# A nanobody on the helical face of a PqqD family protein

The surface we were looking at belonged to a PqqD family protein from Pseudorhodoplanes sp. It was a largely hydrophobic patch where helices met a short strand, with an asparagine on the strand and charged residues along one rim.

Here was the target: MSVTAVGTTGVGVTVDSVLVRDMTVAAAPIDSGVAVLDLRAGNYVALNAVAGEIWFMLSEPRRVNEIFDILAADYGVGRATLLRDVLPFLQTLVDKRLVRPLDRSEIR

And here was the starting nanobody: QVQLVESGGGLVQAGGSLRLSCAASGRIFITSAMGWFRQAPGKEREFVAVVRLLGGSTDYAHSVKGRFTISRDNAKNTVYLQMNSLKPEDTAVYYCAVLDSDLFDNEETYWGQGTQVTVSS

The two are predicted to dock like this:
């Protein structure tokens, strides 16, 4: 799995982006975290336990800053680290179409 | 890409204490862990202690519980092993390790060069 610095689909995820997981994508727990099935590609993506928590948060629309606030509160982790490690992860999920950014017309 | 430098080893009498340090350089993902392993002559490398970077939870080998304490200085990316009530069977080369794990569960282990701990009776 590679990490992209900027969205390869032309959609850049920012801290103000609102994200939701693709509801047609199946996921199952595994010993180390969560397996997410990408039926279009015929494979799966493994997520570790913390990434699985993020995946669960995205069962409903969430602003990226809200995800960061939850992780900071739960784990005492600083914003710089979240930007460095979590934002590119979210970008990769969007690039793989496992997660979708909502545009302004979809946000309530 | 992670480089580890251990220090603090040496010779100590049984019942004594030592504090090991391990400074890590390079990028370590938020979901990684840092820890200590040891290897006595003629034996396999064995787990001693680990601290998880996210949340700070720790685990210890049964043989060292209550005597050893792992801790971390987040500002310096440094982990410590406080070893109290040392016994001759604690004699080993102690290796620092980074158990690097990104959010996609890609794992890599980085090892230091080791520091000798010798506990005399």
């Amino acid at each position: 799995m590679s990490v992209t610095a900027v969205g390869t689909t032309g959609v850049g995820v920012t801290v103000d982006s609102v994200l939701v997981r693709d509801m047609t994508v199946a996921a199952a727990p595994i010993d180390s975290g969560v397996a997410v099935l990408d039926l279009r590609a015929g494979n799966y993506v493994a997520l570790n336990a913390v990434a699985g928590e993020i995946w669960f948060m995205l069962s409903e629309p969430r602003r990226v800053n809200e995800i960061f606030d939850i992780l900071a509160a739960d784990y005492g982790v600083g914003r710089a680290t979240l930007l460095r490690d979590v934002l590119p992860f979210l970008q990769t999920l969007v690039d793989k179409r496992l997660v979708r950014p909502l545009d302004r017309s979809e946000i309530r | 890409q992670v480089q580890l430098v251990e220090s603090g080893g040496g010779l100590v009498q049984a019942g004594g204490s030592l504090r090991l340090s391990c400074a890590a350089s390079g990028r370590i993902f938020i979901t990684s862990a840092m820890g200590w392993f040891r290897q006595a002559p003629g034996k396999e490398r064995e787990f001693v202690a680990v601290v998880r970077l996210l949340g700070g939870s720790t685990d210890y080998a049964h043989s060292v519980k209550g005597r050893f304490t792992i801790s971390r200085d987040n500002a310096k990316n440094t982990v410590y092993l406080q070893m109290n009530s040392l016994k001759p069977e604690d004699t080993a080369v102690y290796y620092c390790a980074v158990l690097d794990s990104d959010l996609f569960d890609n794992e890599e282990t980085y090892w230091g060069q080791g520091t000798q701990v010798t506990v005399s009776s």

Every structure and outcome here was computed, and none was measured at the bench. Numbering ran sequentially along each chain, without an antibody scheme.

In the starting model, the binder's CDR1 lay along target Arg84 and Asp85, while Leu54 of CDR2 met target Val50, Tyr75 and Val77. CDR3 ran past target Asn48 and set its Leu103 and Phe104 against the hydrophobic patch. Each design was compared with the best so far, the baseline.

## 1. D105N

D105N left the binder about as potent as the baseline in the prediction. In CDR3, both aspartate and asparagine hydrogen-bonded to target Ser32 and rested against Asn48, so the charge seemed dispensable. The baseline stayed.

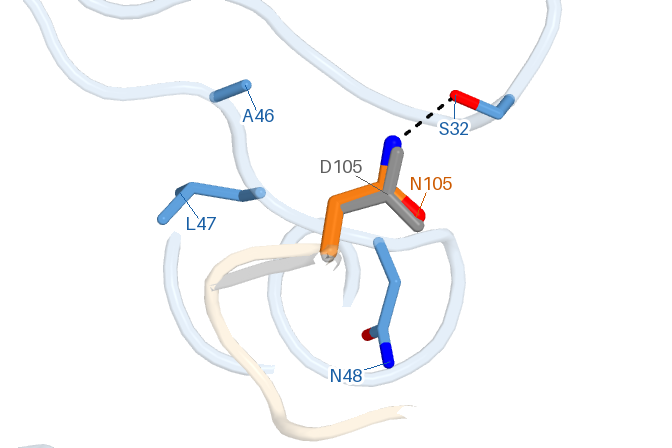
D105N beside target Ser32 and Asn48, with the old side chain gray, the new one orange and target residues blue. In every panel, a dashed line is a polar contact in that particular model; only those that persist from model to model count as bonds in the text.

## 2. F29P, R52S, S101R

Judged against the baseline, F29P, R52S and S101R conferred diminished predicted binding. Binder Phe29 had grazed target Arg84 and Asp85, Ser101 had grazed target Asn48, and Arg52 had no stable partner. With all three CDRs altered and no reliable placement, no single cause could be assigned.

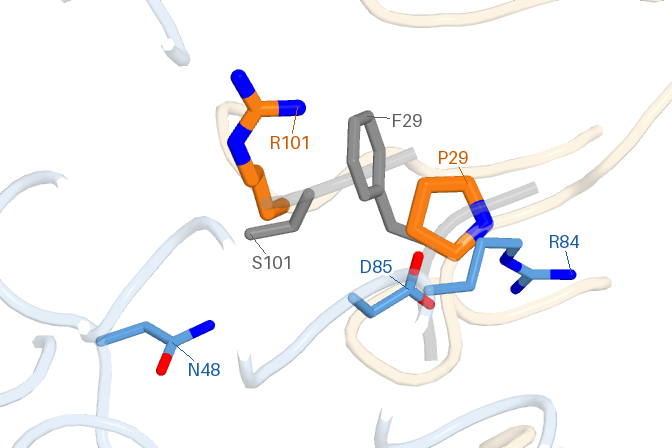
S101R and F29P, overlaid on the earlier pose, near target Asn48, Arg84 and Asp85.

## 3. T31S, L103F, F104N

Predicted affinity following T31S, L103F and F104N turned out lower. Binder Thr31 had hydrogen-bonded to target Asn48, while Leu103 and Phe104 had flanked target Phe89. The new complex was too uncertain to read. A polar asparagine in that greasy setting was a plausible cost, though it was not tested alone.

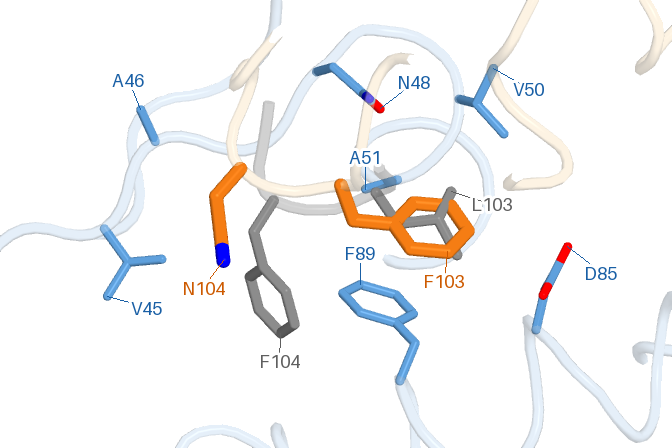
L103F and F104N with target Val45, Asn48, Val50 and Phe89.

## 4. I28R, I30A, L103I

With I28R, I30A and L103I swapped in, the nanobody ended up a weaker predicted binder, without a trustworthy pose. Its Ile30 had touched target Val77, Thr81 and Asp85, and its Leu103 had nestled among target Val50, Ala51, Val86 and Phe89. Alanine may have left a gap, or isoleucine's branching may have fitted poorly, but the effects could not be separated.

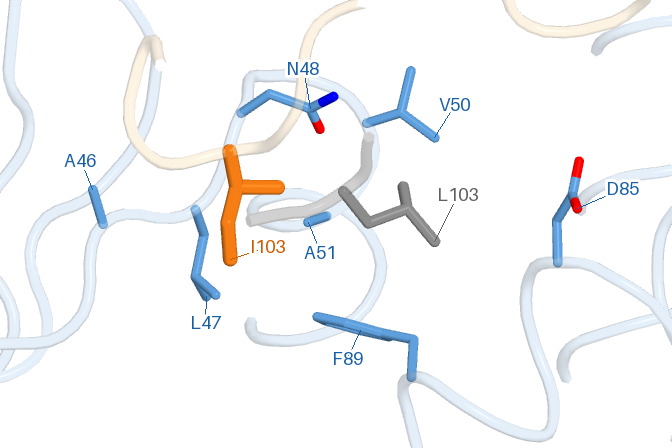
L103I, overlaid on the earlier pose, near target Asn48, Val50, Ala51 and Phe89.

## 5. F29R

Against the target, the F29R form was predicted to perform worse than the baseline. Phe29 had only brushed target Arg84 and Asp85, which hardly explained why the mutant could not be placed reliably. Perhaps the ring supported the shape of CDR1, or the new arginine was repelled by target Arg84.

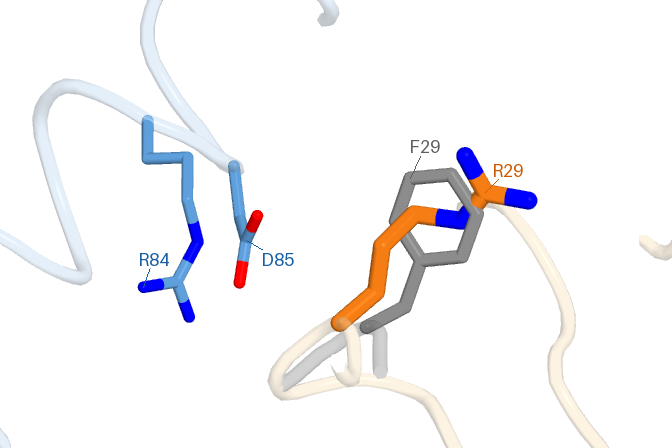
F29R beside target Arg84 and Asp85.

## 6. I30M

Next came I30M, and the result was a far tighter predicted binder. This CDR1 residue kept its backbone hydrogen bond to target Asp85 and its contacts with Thr81 and Asp85, but traded the loop residue Val77 for the helical Val86. The longer, flexible methionine probably reached further into the hydrophobic patch. This design became the baseline.

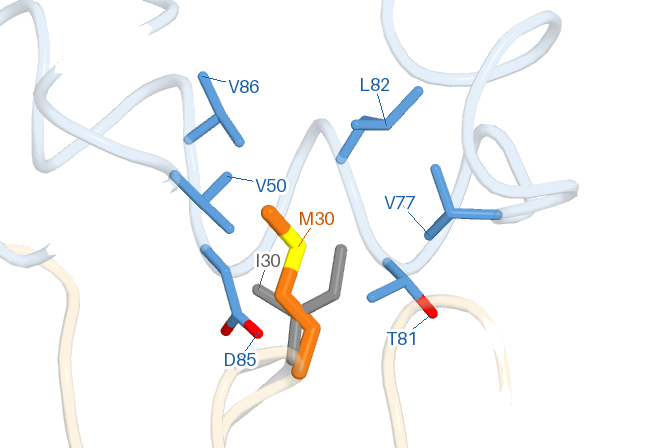
I30M among target Val77, Thr81, Asp85 and Val86.

## 7. D100L

D100L was predicted to render the binder less potent than the baseline. Neither side chain at this CDR3 position held a steady contact with the target, although binder Asp105 newly touched target Ala46. The contacts did not explain the loss, and the design was dropped.

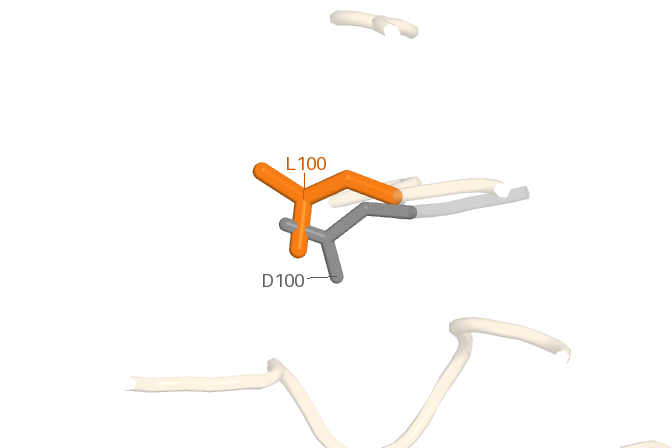
D100L, with no target residue close enough to draw.

## 8. I28P

Compared with the baseline, I28P conferred diminished binding in the model. The backbone hydrogen bond to target Arg84 survived, and binder Met30 even gained contact with target Val77. Proline may have constrained CDR1 unfavorably, but the contacts themselves offered no reason.

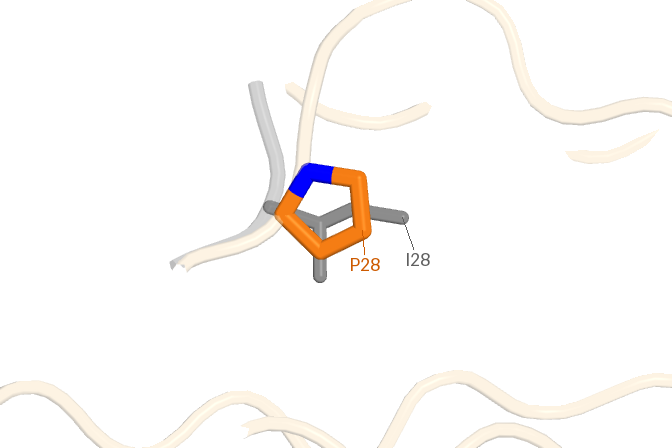
I28P, with no target residue within drawing distance.

## 9. D100L, S101E, L103F

Computed affinity after D100L, S101E and L103F came out higher, and all three CDR3 mutations were carried forward. Leu100 still had no stable target partner. Where Ser101 had only skimmed target Asn48, the longer Glu101 leaned against it and formed a hydrogen bond.

Phe103 kept leucine's backbone hydrogen bond to target Asn48 and its hydrophobic neighbors, and also reached target Ile54 and Asp85. Either the new bond or the fuller packing could have helped, and this design alone could not tell us which.

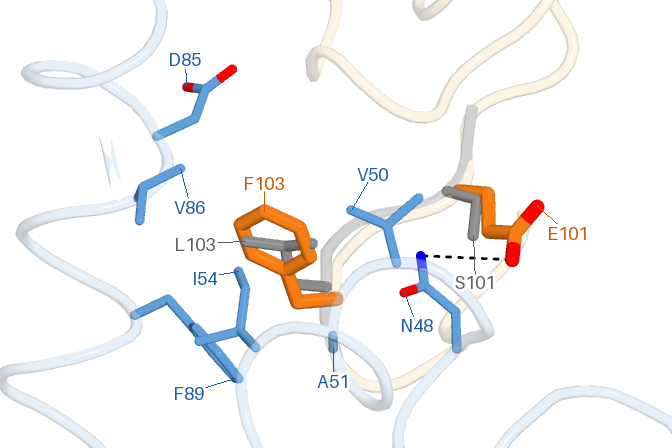
L103F and S101E with target Asn48, Ile54, Asp85 and Phe89.

## 10. I28Y, F104M, D105N

Once I28Y, F104M and D105N went in, the nanobody ended up a far weaker predicted binder. Tyr28 kept the backbone bond to target Arg84. Met104 held on to target Val45 and Phe89 but lost Leu47 and Thr92, touching Lys96 instead. The hydrogen bonds from binder position 105 to target Ser32 and from binder Glu101 to target Asn48 also vanished. Losing the broad ring was a reasonable suspect, though not an isolated one.

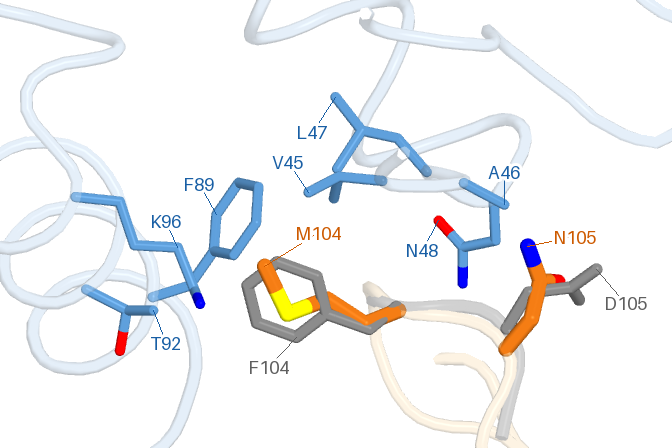
F104M and D105N near target Val45, Leu47, Asn48, Phe89 and Lys96.

## 11. R52S

The R52S form performed worse than the baseline in the prediction. Neither residue at this CDR2 position engaged the target steadily, so the contacts gave no explanation. Arginine might have helped organize the binder's own loops.

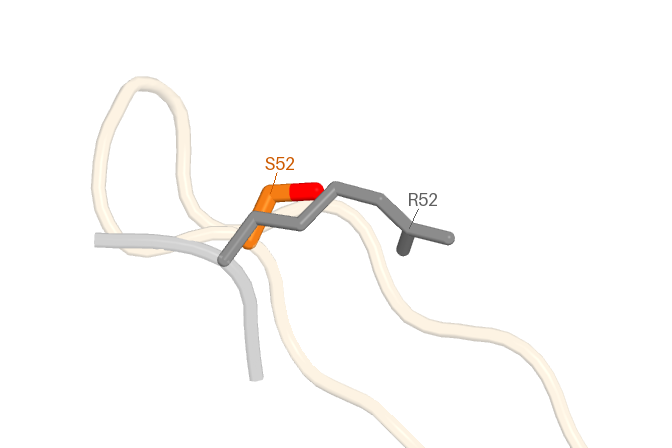
R52S, with no target residue near enough to appear.

## 12. F104T

The mutation under evaluation was F104T, and it gave a far looser predicted binder with no dependable pose. Phe104 had covered target Val45, Leu47, Phe89 and Thr92, bridging strand and helix. A small, partly polar threonine presumably could not span that surface. This time the loss belonged to position 104 alone.

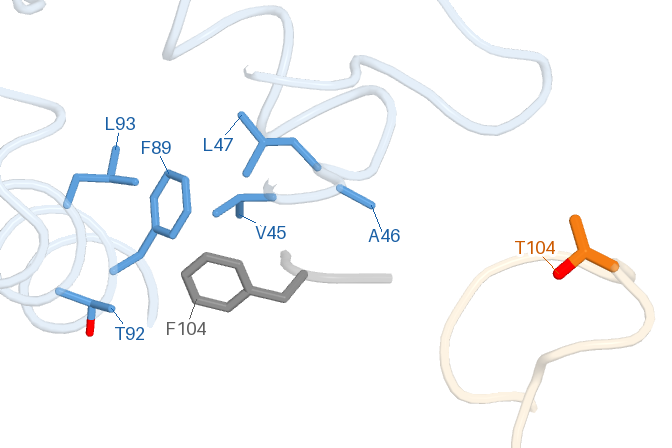
F104T, overlaid on the earlier pose, among target Val45, Leu47, Phe89 and Thr92.

## 13. F103L

The reversion F103L was expected to leave the binder about as potent as the baseline. Leucine gave up target Ile54 and Asp85 but retained Val50, Ala51, Val86, Phe89 and the backbone bond to Asn48. The ring's extra reach therefore seemed to add little. Since D100L alone had been unfavorable, this pointed toward Glu101 as the likely source of the gain in design 9. The baseline kept Phe103.

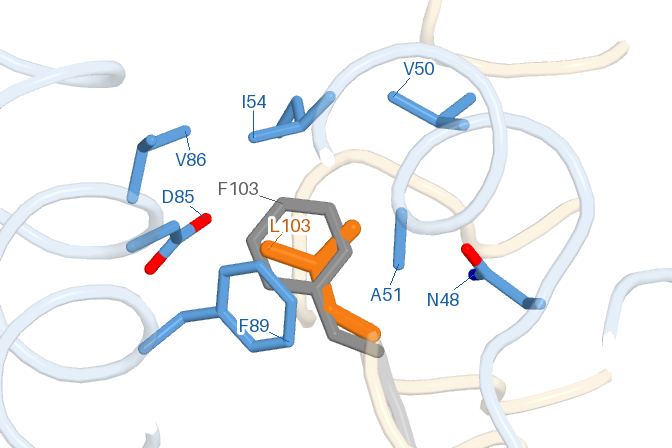
F103L among target Asn48, Val50, Ile54, Val86 and Phe89.

## 14. R27Q

Set against the baseline, R27Q conferred greatly diminished predicted binding. In CDR1, Arg27 had lain against target Arg84, so you might have expected relief from removing a like charge. Glutamine kept that contact, but binder Glu101 lost its hydrogen bond to target Asn48. Arg27 had also formed a salt bridge with target Asp85 in the starting model, though not in this baseline, so its charge may have suited the rim overall.

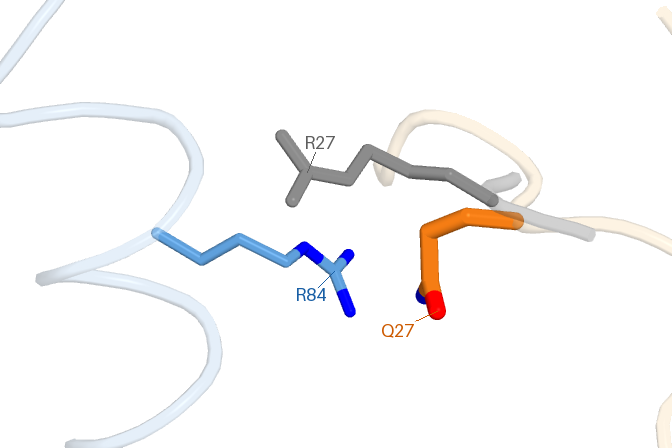
R27Q beside target Arg84.

## 15. D105G

Modelled affinity following D105G turned out higher, making this the new baseline. Asp105 had hydrogen-bonded to target Ser32 and rested against Asn48, whereas glycine scarcely reached Asn48. Lost contacts did not explain a gain, and removing the charge with asparagine had earlier changed little. Glycine's small size or backbone freedom may have let the neighboring CDR3 residues settle more comfortably.

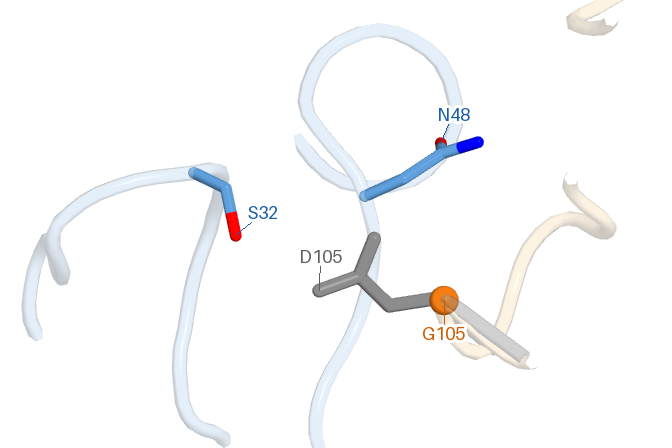
D105G beside target Ser32 and Asn48.

## 16. D102E, F103Y, F104N

With D102E, F103Y and F104N swapped in, the nanobody ended up a far weaker predicted binder that could not be positioned with confidence. Its residues 102 and 103 had made backbone hydrogen bonds to target Asn48, and both phenylalanines had occupied the hydrophobic patch. Bringing a hydroxyl and an amide there was probably costly, but the blame could not be divided. The baseline stayed.

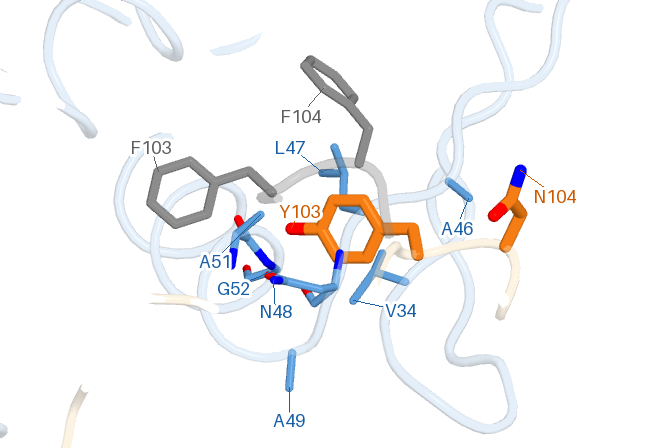
F103Y and F104N, overlaid on the earlier pose, near target Ala46, Leu47, Asn48 and Ala51.

## What this target asked of a binder

The best was design 15, which carried I30M, D100L, S101E, L103F and D105G. It was predicted to bind far better than the start, with a confidently modelled interface.

Here was its sequence: QVQLVESGGGLVQAGGSLRLSCAASGRIFMTSAMGWFRQAPGKEREFVAVVRLLGGSTDYAHSVKGRFTISRDNAKNTVYLQMNSLKPEDTAVYYCAVLLEDFFGNEETYWGQGTQVTVSS

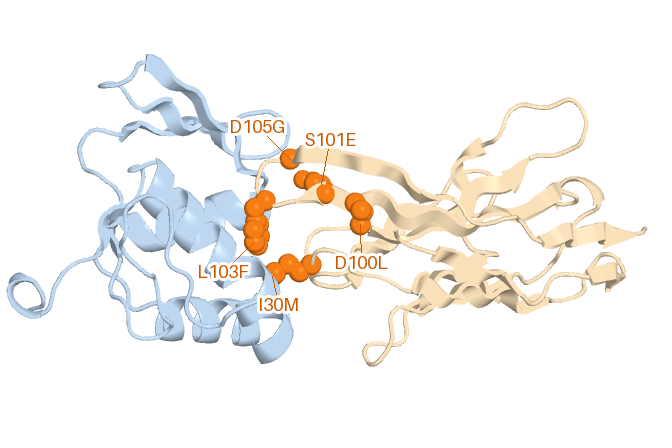
The final complex, with the target pale blue, the binder pale orange and side chains that differ from the start as orange spheres.

So what did the predictions favor? First, they favored substantial hydrophobic side chains on the patch: methionine at binder position 30 reaching target Val86, leucine or phenylalanine at 103, and phenylalanine at 104. Binder Leu54 also covered hydrophobic surface, but was never varied.

Second, they favored polar partners around the edges. Target Asn48 was held by binder Thr31, Glu101 and the backbone of residues 102 and 103, with glycine preferred nearby at 105. Binder Arg27 lay along target Arg84 and, in the final model, again formed a salt bridge with Asp85.

Finally, the predictions argued against small or polar residues at binder position 104, glutamine at 27, proline at 28, arginine at 29 and serine at 52. Those last two positions had little or no target contact when mutated, so a sparse set of contacts did not make a residue free to change.